User: What surface does this nanobody cover on its target, the signal recognition particle 19 kDa protein from Ignisphaera aggregans?

Target: MSKVYRVWIHYFDCATSRGFGRKVSRNLCVDRPSIEKILDVCRALNLKCQYIEGKKHPKHWFRYTGLISIEFNGRKSELVKLIAKNLKEKR

Starting nanobody: DVQLVESGGGLVQPGGSLRLSCAASGRTSGLLVMGWFRQAPGKAREFVVAIDWSGRTEDAVSLEGRFTISRDNAKNTVYLQINSLRPEDTAVYYCASSPWWSANQLRSPKFYDYWGQGTLVTVSS

Folding the sequences together gives this model.
């Protein structure tokens, strides 16, 4: 059945290196991803999502990031790529 | 924690209008959905309308657009505007909120983590 995955905003950020936690290739990354943009993708894809307020990532304590829990029937890597493609297609 | 306090209920005549308020306090910045439910005597609590983080709304089709939700983020308050009131709109109106969003669950009372105590709206016959 569906699993709930923890998805960080910086997974998608072109300004974040792979070593600092970007999870998508540079051809799928976006500039300045935000909680609101990821939540918009949740709505467009009918995904159940929760914003987890106040969480700081250890590698990004001095930078903007944020955490969203997403219910998804599939692998986390598939979810991350799906979100990235939808973030890239939005203007 | 989150607290929700409704106000603005009262007695109104058929065809009239009323605006309810729901003030949210506590840890409100993580809430993704605010909504209104109502419960008439002897009936189950039913969905009226909801608003998400972006201001998009969803309402119960059976209410024919007579119920409109709006939000003032600076005051952490949502409003329910009720127009063309009918006697069957008599109910206790509840404000509810959730840190989750889900297209197919937002109409269910079980989806909401936080509830106000309700405000009574009575429409005279």
């Amino acid at each position: 059945m569906s699993k709930v995955y923890r998805v960080w905003i910086h997974y998608f950020d072109c300004a974040t290196s792979r070593g600092f936690g970007r999870k998508v290739s540079r051809n799928l990354c976006v500039d300045r991803p935000s909680i609101e943009k990821i939540l918009d993708v949740c709505r467009a894809l009918n995904l159940k999502c929760q914003y987890i307020e106040g969480k700081k990532h250890p590698k990004h304590w001095f930078r903007y990031t944020g955490l969203i829990s997403i219910e998804f029937n599939g692998r986390k890597s598939e979810l991350v790529k799906l979100i990235a493609k939808n973030l890239k297609e939005k203007r | 924690d989150v607290q929700l306090v409704e106000s603005g209920g009262g007695l109104v005549q058929p065809g009239g209008s009323l605006r309810l308020s729901c003030a949210a306090s506590g840890r409100t910045s993580g809430l993704l959905v605010m909504g209104w439910f109502r419960q008439a005597p002897g009936k189950a609590r039913e969905f009226v309308v909801a608003i998400d983080w972006s201001g998009r709304t969803e309402d119960a089709v059976s209410l024919e657009g007579r119920f409109t939700i709006s939000r003032d983020n600076a005051k952490n308050t949502v409003y329910l505007q009720i127009n063309s009131l009918r006697p069957e709109d008599t109910a206790v109106y509840y404000c509810a909120s959730s840190p989750w969003w889900s297209a197919n669950q937002l109409r269910s009372p079980k989806f909401y983590d936080y509830w106000g105590q309700g405000t009574l709206v009575t429409v005279s016959s």

Advisor: It covers one side of a helix and the neighbouring strands. On the target, the helix presents L39, D40 and R43, the strands present C49, Q50 and S69, and loops add K48 and E53. The binder meets this patch with all three CDR loops. Numbering runs sequentially along each chain, without an antibody scheme. Every structure and binding effect here is computed, not measured.

User: Evaluate the binder edit F111V: better binder, worse binder, or equivalent?

Advisor: A far worse binder, by prediction. F111 in CDR3 only grazes the target's K48, yet with valine the mutant has no reliable docked position. So small a contact hardly explains that, and the ring may also support the shape of CDR3. The start remains the working design.

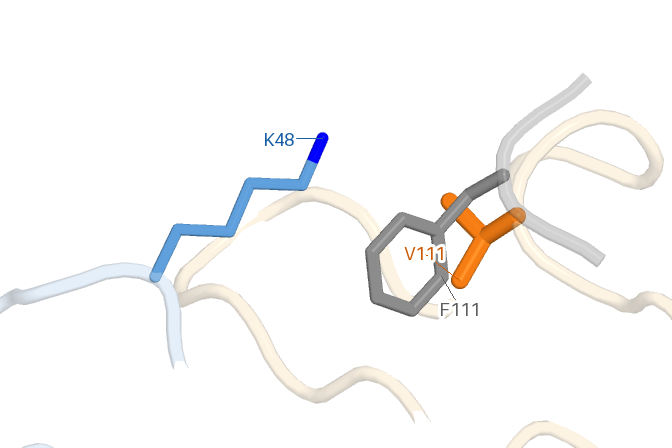
F111V beside target K48, with the old side chain in gray, the new one in orange and target residues in blue. These views use one predicted model apiece and draw its polar contacts as dashes; the description keeps to bonds found in a majority of the models.

User: Is P99R bad news for binding?

Advisor: No, good news: predicted binding rises. P99 in CDR3 rests against the target's Q50, while arginine brushes C49, Q50, Y51 and E53. Those light contacts don't settle the cause, though replacing a rigid proline may let the loop sit more comfortably. This mutant becomes the working design.

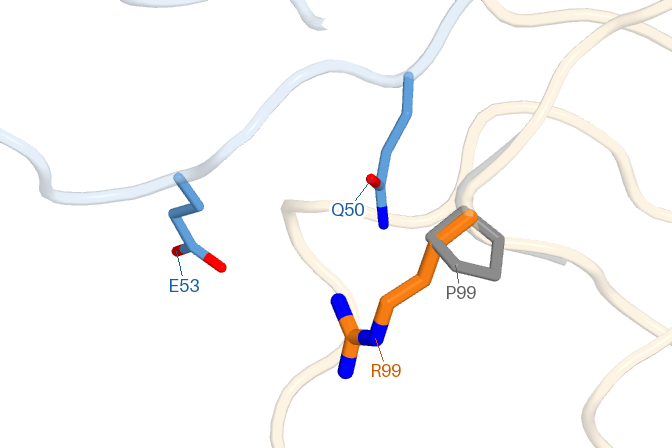
P99R with target Q50 and E53.

User: Will D52F let the binder engage the target more strongly?

Advisor: No, far less strongly, the prediction says. D52 in CDR2 forms a salt bridge with R43 on the target's helix, and the mutant cannot be placed with confidence. Phenylalanine removes the negative charge and adds bulk, either of which could upset that pairing. D52 stays.

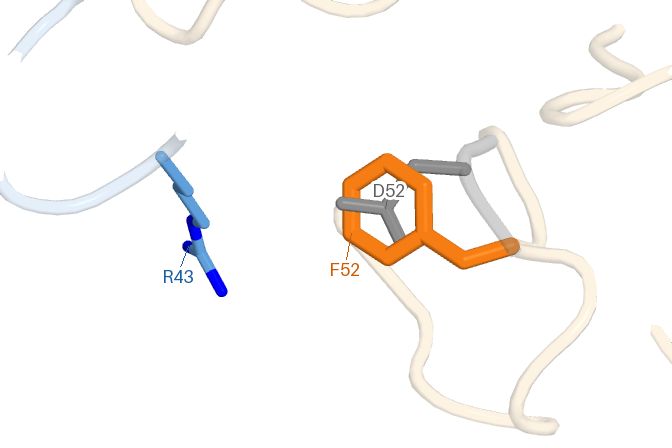
D52F with target R43.

User: Tell me whether G30H affects how the binder binds the target.

Advisor: It seems to: modelled binding weakens. G30 in CDR1 lies lightly against the target's Y51 and E53, whereas histidine leans on E53. The closer contact brings no benefit, perhaps because the ring fits awkwardly here. The working design keeps glycine.

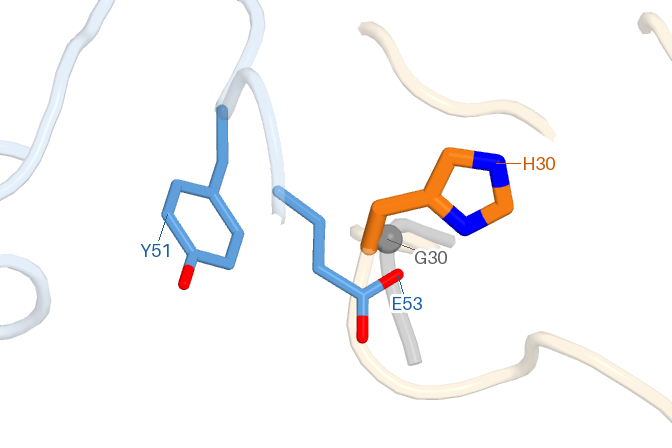
G30H with target Y51 and E53.

User: What is your verdict on S29T: a help, a hindrance, or neither?

Advisor: Neither, really, as computed. S29 in CDR1 hydrogen-bonds to the target's E53, and threonine simply rests against that residue. Either the bond is worth little or the new contact makes up for it. Serine stays.

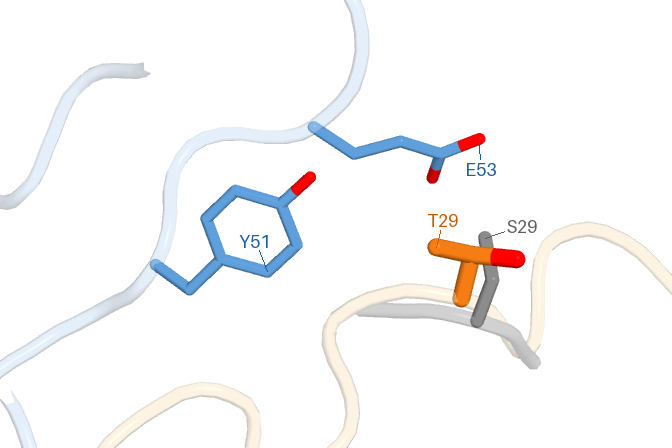
S29T with target Y51 and E53.

User: Evaluate R56D: better, worse, or equivalent?

Advisor: Worse, in the prediction. R56 in CDR2 lies against the target's R43, putting positive charges close together. Aspartate keeps the contact and turns it into a salt bridge, which sounds favorable, so the contacts don't explain the loss. An attractive charge pair alone is evidently no guarantee, and R56 is retained.

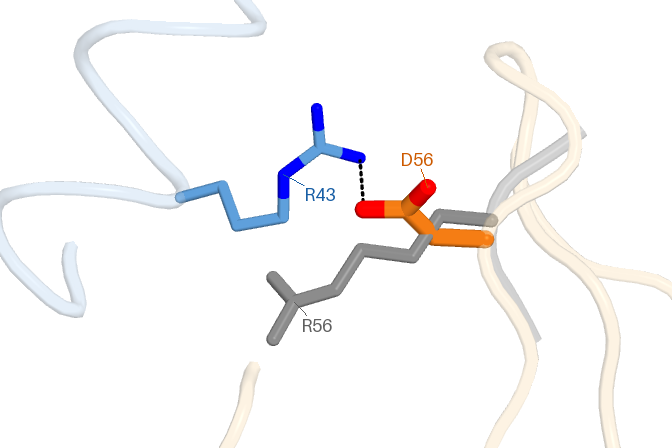
R56D with target R43.

User: Is W101F bad news for binding?

Advisor: No, binding is expected to improve. W101 in CDR3 sits against the target's R43 while its backbone hydrogen-bonds to the backbone of C49, and phenylalanine preserves both interactions. Elsewhere, binder L32 loses contact with target Q50, and hydrogen bonds disappear from binder W53 to target D40 and from binder Q105 to target K48. The gain despite those losses suggests that the smaller ring fits better between helix and strand. W101F joins P99R in the working design.

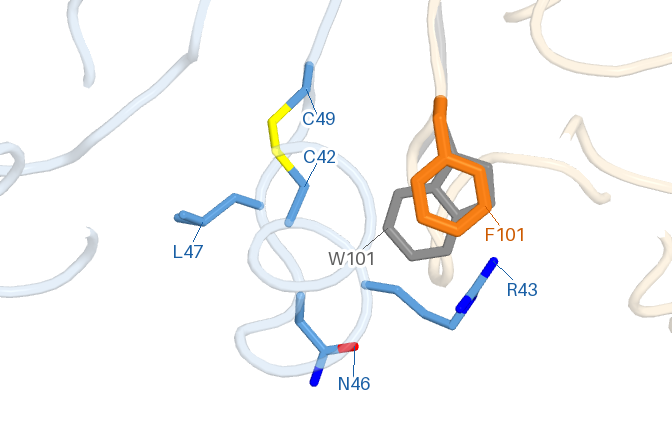
W101F with target C42, R43, N46, L47 and C49.

User: Will Q105E let the binder engage more strongly?

Advisor: No, about as strongly, according to the model. Q105 in CDR3 now only skims the target's K48 and E71. Glutamate settles against K48 and forms a salt bridge with it, and binder L32 regains target Q50. But the new charge also lies near the negative E71, so attraction and repulsion may cancel. The edit is not carried forward.

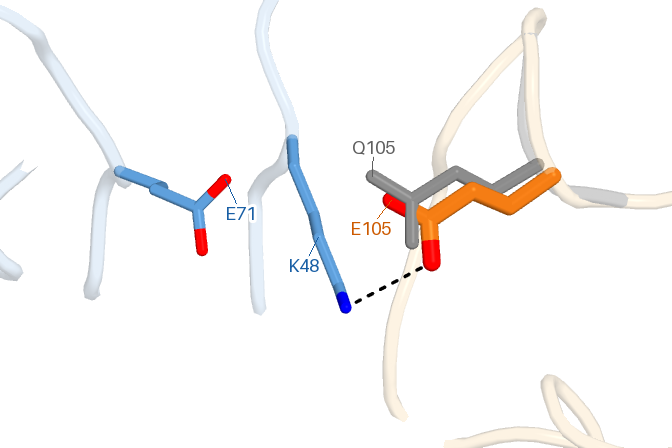
Q105E with target K48 and E71.

User: Tell me whether S102I affects binding.

Advisor: It seems to: predicted binding weakens sharply. S102 in CDR3 touches the target's K48, and isoleucine spreads across N46, L47 and K48. A branched, greasy side chain probably crowds this largely polar loop, so more contact need not mean a better fit. Serine remains.

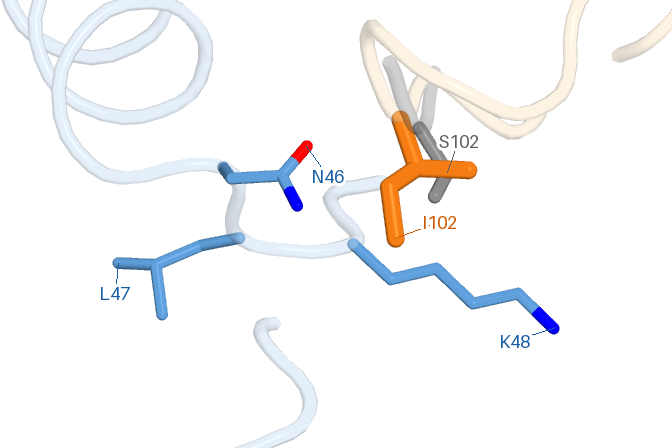
S102I with target N46, L47 and K48.

User: Your verdict on W100M: help, hindrance, or neither?

Advisor: A large hindrance, as modelled. W100 in CDR3 lies across the target's K48, C49, Q50 and S69. Methionine holds on to K48 and Q50 but loses the others, and a new contact from binder F101 to target C42 does not compensate. A thin, flexible chain apparently cannot cover these strands as a broad, flat ring does. W100 is kept.

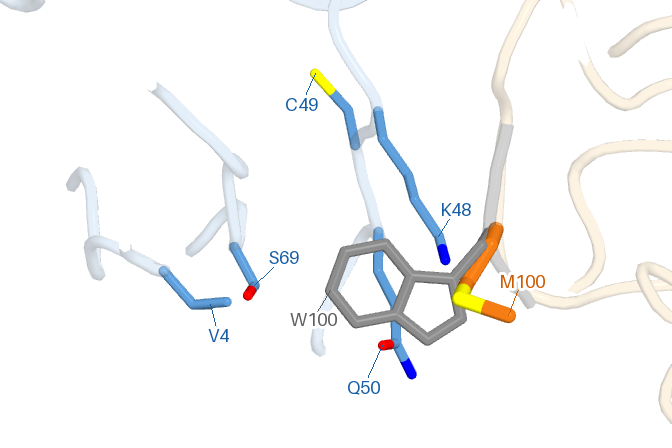
W100M with target V4, K48, C49, Q50 and S69.

User: Evaluate D52K: better, worse, or equivalent?

Advisor: Predicted to be far worse. The binder's aspartate pairs with target R43, whereas lysine would bring a like charge, and no dependable complex emerges. Since neutral phenylalanine fares badly too, the likely common cause is losing a short, acidic partner for R43. The working design is unchanged.

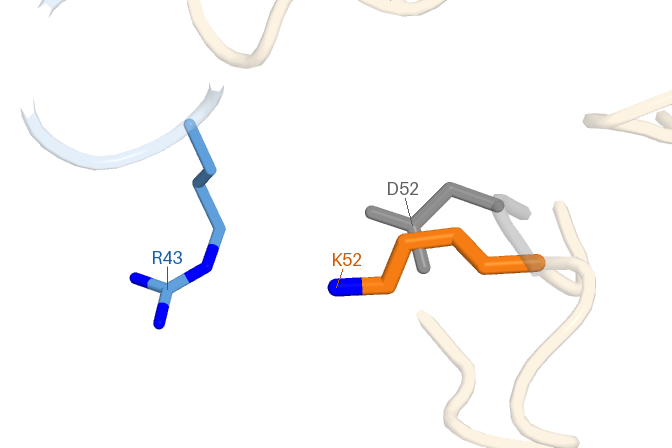
D52K with target R43.

User: Is R99Y bad news for binding?

Advisor: No, the prediction is neutral. In the current working design, the binder's R99 rests on target Q50. Tyrosine does likewise, and binder L32 also picks up Q50. Positive charge therefore seems unnecessary here, which fits the idea that the earlier gain comes from replacing proline. Arginine stays.

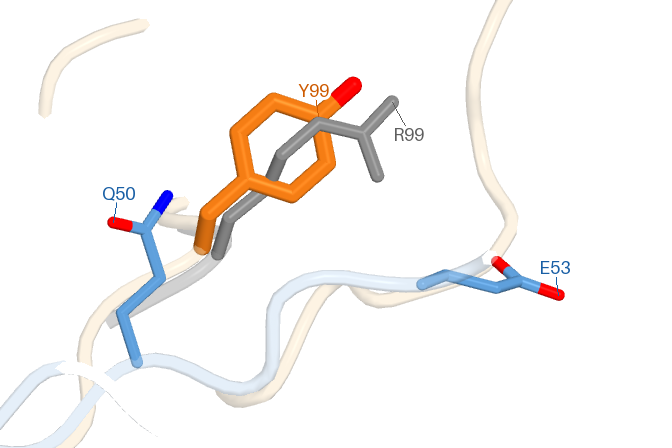
R99Y with target Q50 and E53.

User: Will S102N let the binder engage more strongly?

Advisor: No, computed binding is about the same. Asparagine touches target K48 as serine does, while binder L32 gains contact with target Q50 and Y51. Set beside isoleucine, this suggests that the position accepts a modest polar side chain more readily than a branched hydrophobic one. The edit is not adopted.

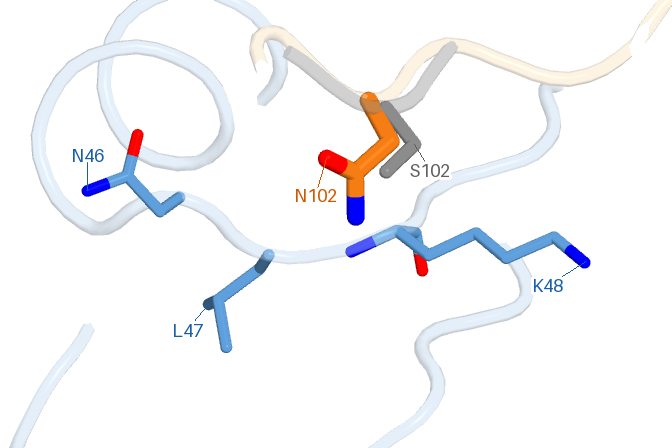
S102N with target N46, L47 and K48.

User: Tell me whether W53D affects binding.

Advisor: It seems to: the prediction is much weaker binding. W53 in CDR2 covers L39 and R43 on the target's helix, and with aspartate the binder's placement becomes uncertain. The edit removes a large nonpolar surface and probably puts negative charge near the target's E36 and D40. Tryptophan stays.

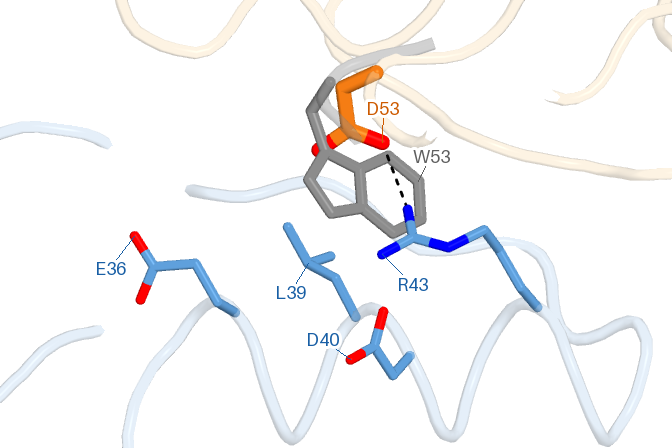
W53D with target E36, L39, D40 and R43.

User: And your verdict on A103L: help, hindrance, or neither?

Advisor: A predicted help. A103 in CDR3 just reaches the target's N46, and leucine makes only glancing contact with R43 and N46. The bigger changes lie elsewhere. Binder R56 forms a salt bridge with target D40, binder E58 forms one with target R43, and binder L32 regains target Q50. Meanwhile, R43 loses its contact with binder W53 and its hydrogen bond with binder S54. The benefit may thus be indirect, through a rearrangement around the helix. A103L enters the working design.

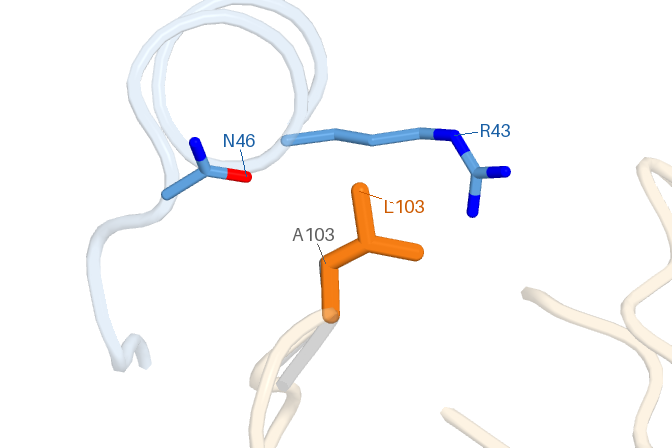
A103L with target R43 and N46.

User: Evaluate G30N: better, worse, or equivalent?

Advisor: Equivalent, by prediction. The binder's G30 now only grazes target E53, while asparagine lies against both Y51 and E53. Glycine is apparently not essential, since this smaller amide is tolerated where histidine is not, but the added contact earns nothing. The working design keeps G30.

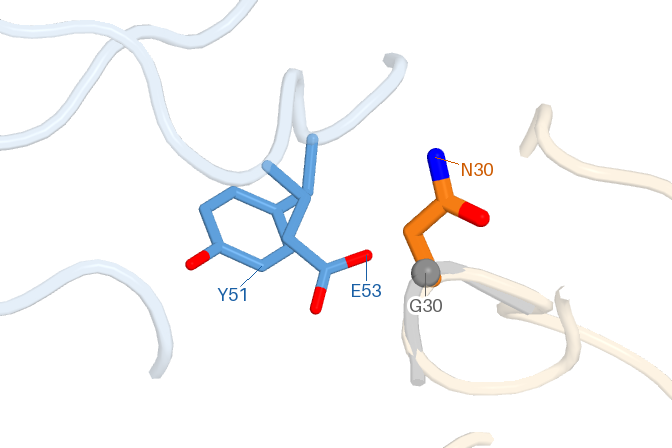
G30N with target Y51 and E53.

User: Which design comes out best overall?

Advisor: The one carrying P99R, W101F and A103L, all in CDR3. It is predicted to bind far better than the start, and its interface is modelled with confidence.

Final nanobody: DVQLVESGGGLVQPGGSLRLSCAASGRTSGLLVMGWFRQAPGKAREFVVAIDWSGRTEDAVSLEGRFTISRDNAKNTVYLQINSLRPEDTAVYYCASSRWFSLNQLRSPKFYDYWGQGTLVTVSS

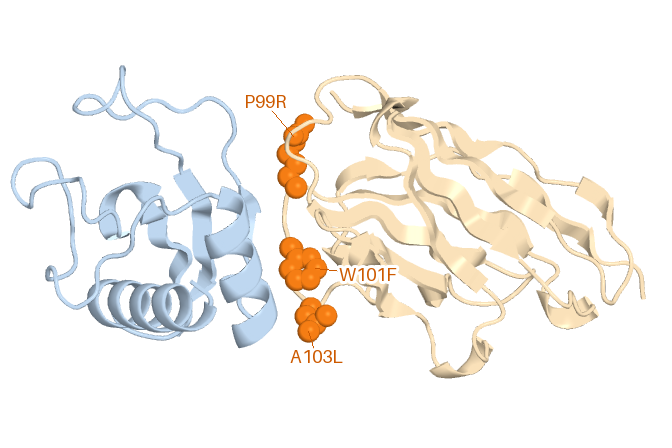
The whole final complex, with the target in pale blue, the binder in pale orange and side chains that differ from the start as orange spheres.

User: What does this target want from a binder?

Advisor: On the target's helix, the predictions favor a short acid at binder position 52 to pair with R43, and a large aromatic at 53 to cover L39. The best design adds salt bridges from binder E58 to target R43 and from binder R56 to target D40.

Along the target's strands, they favor tryptophan at binder position 100, spanning K48 through Q50 and reaching S69. Phenylalanine is preferred to tryptophan at 101, where the ring meets target R43 and the backbone bonds to target C49. Around that core, the binder does best with arginine or tyrosine at 99, serine or asparagine at 102, leucine at 103 and phenylalanine at 111. The modest edits at 29 and 105 make little difference.

The predictions argue against giving up the binder's rings at 53, 100 or 111, replacing D52, or introducing histidine at 30, aspartate at 56 or isoleucine at 102. They also caution against judging an edit by an added contact or salt bridge alone, since fit across the whole patch appears to matter more.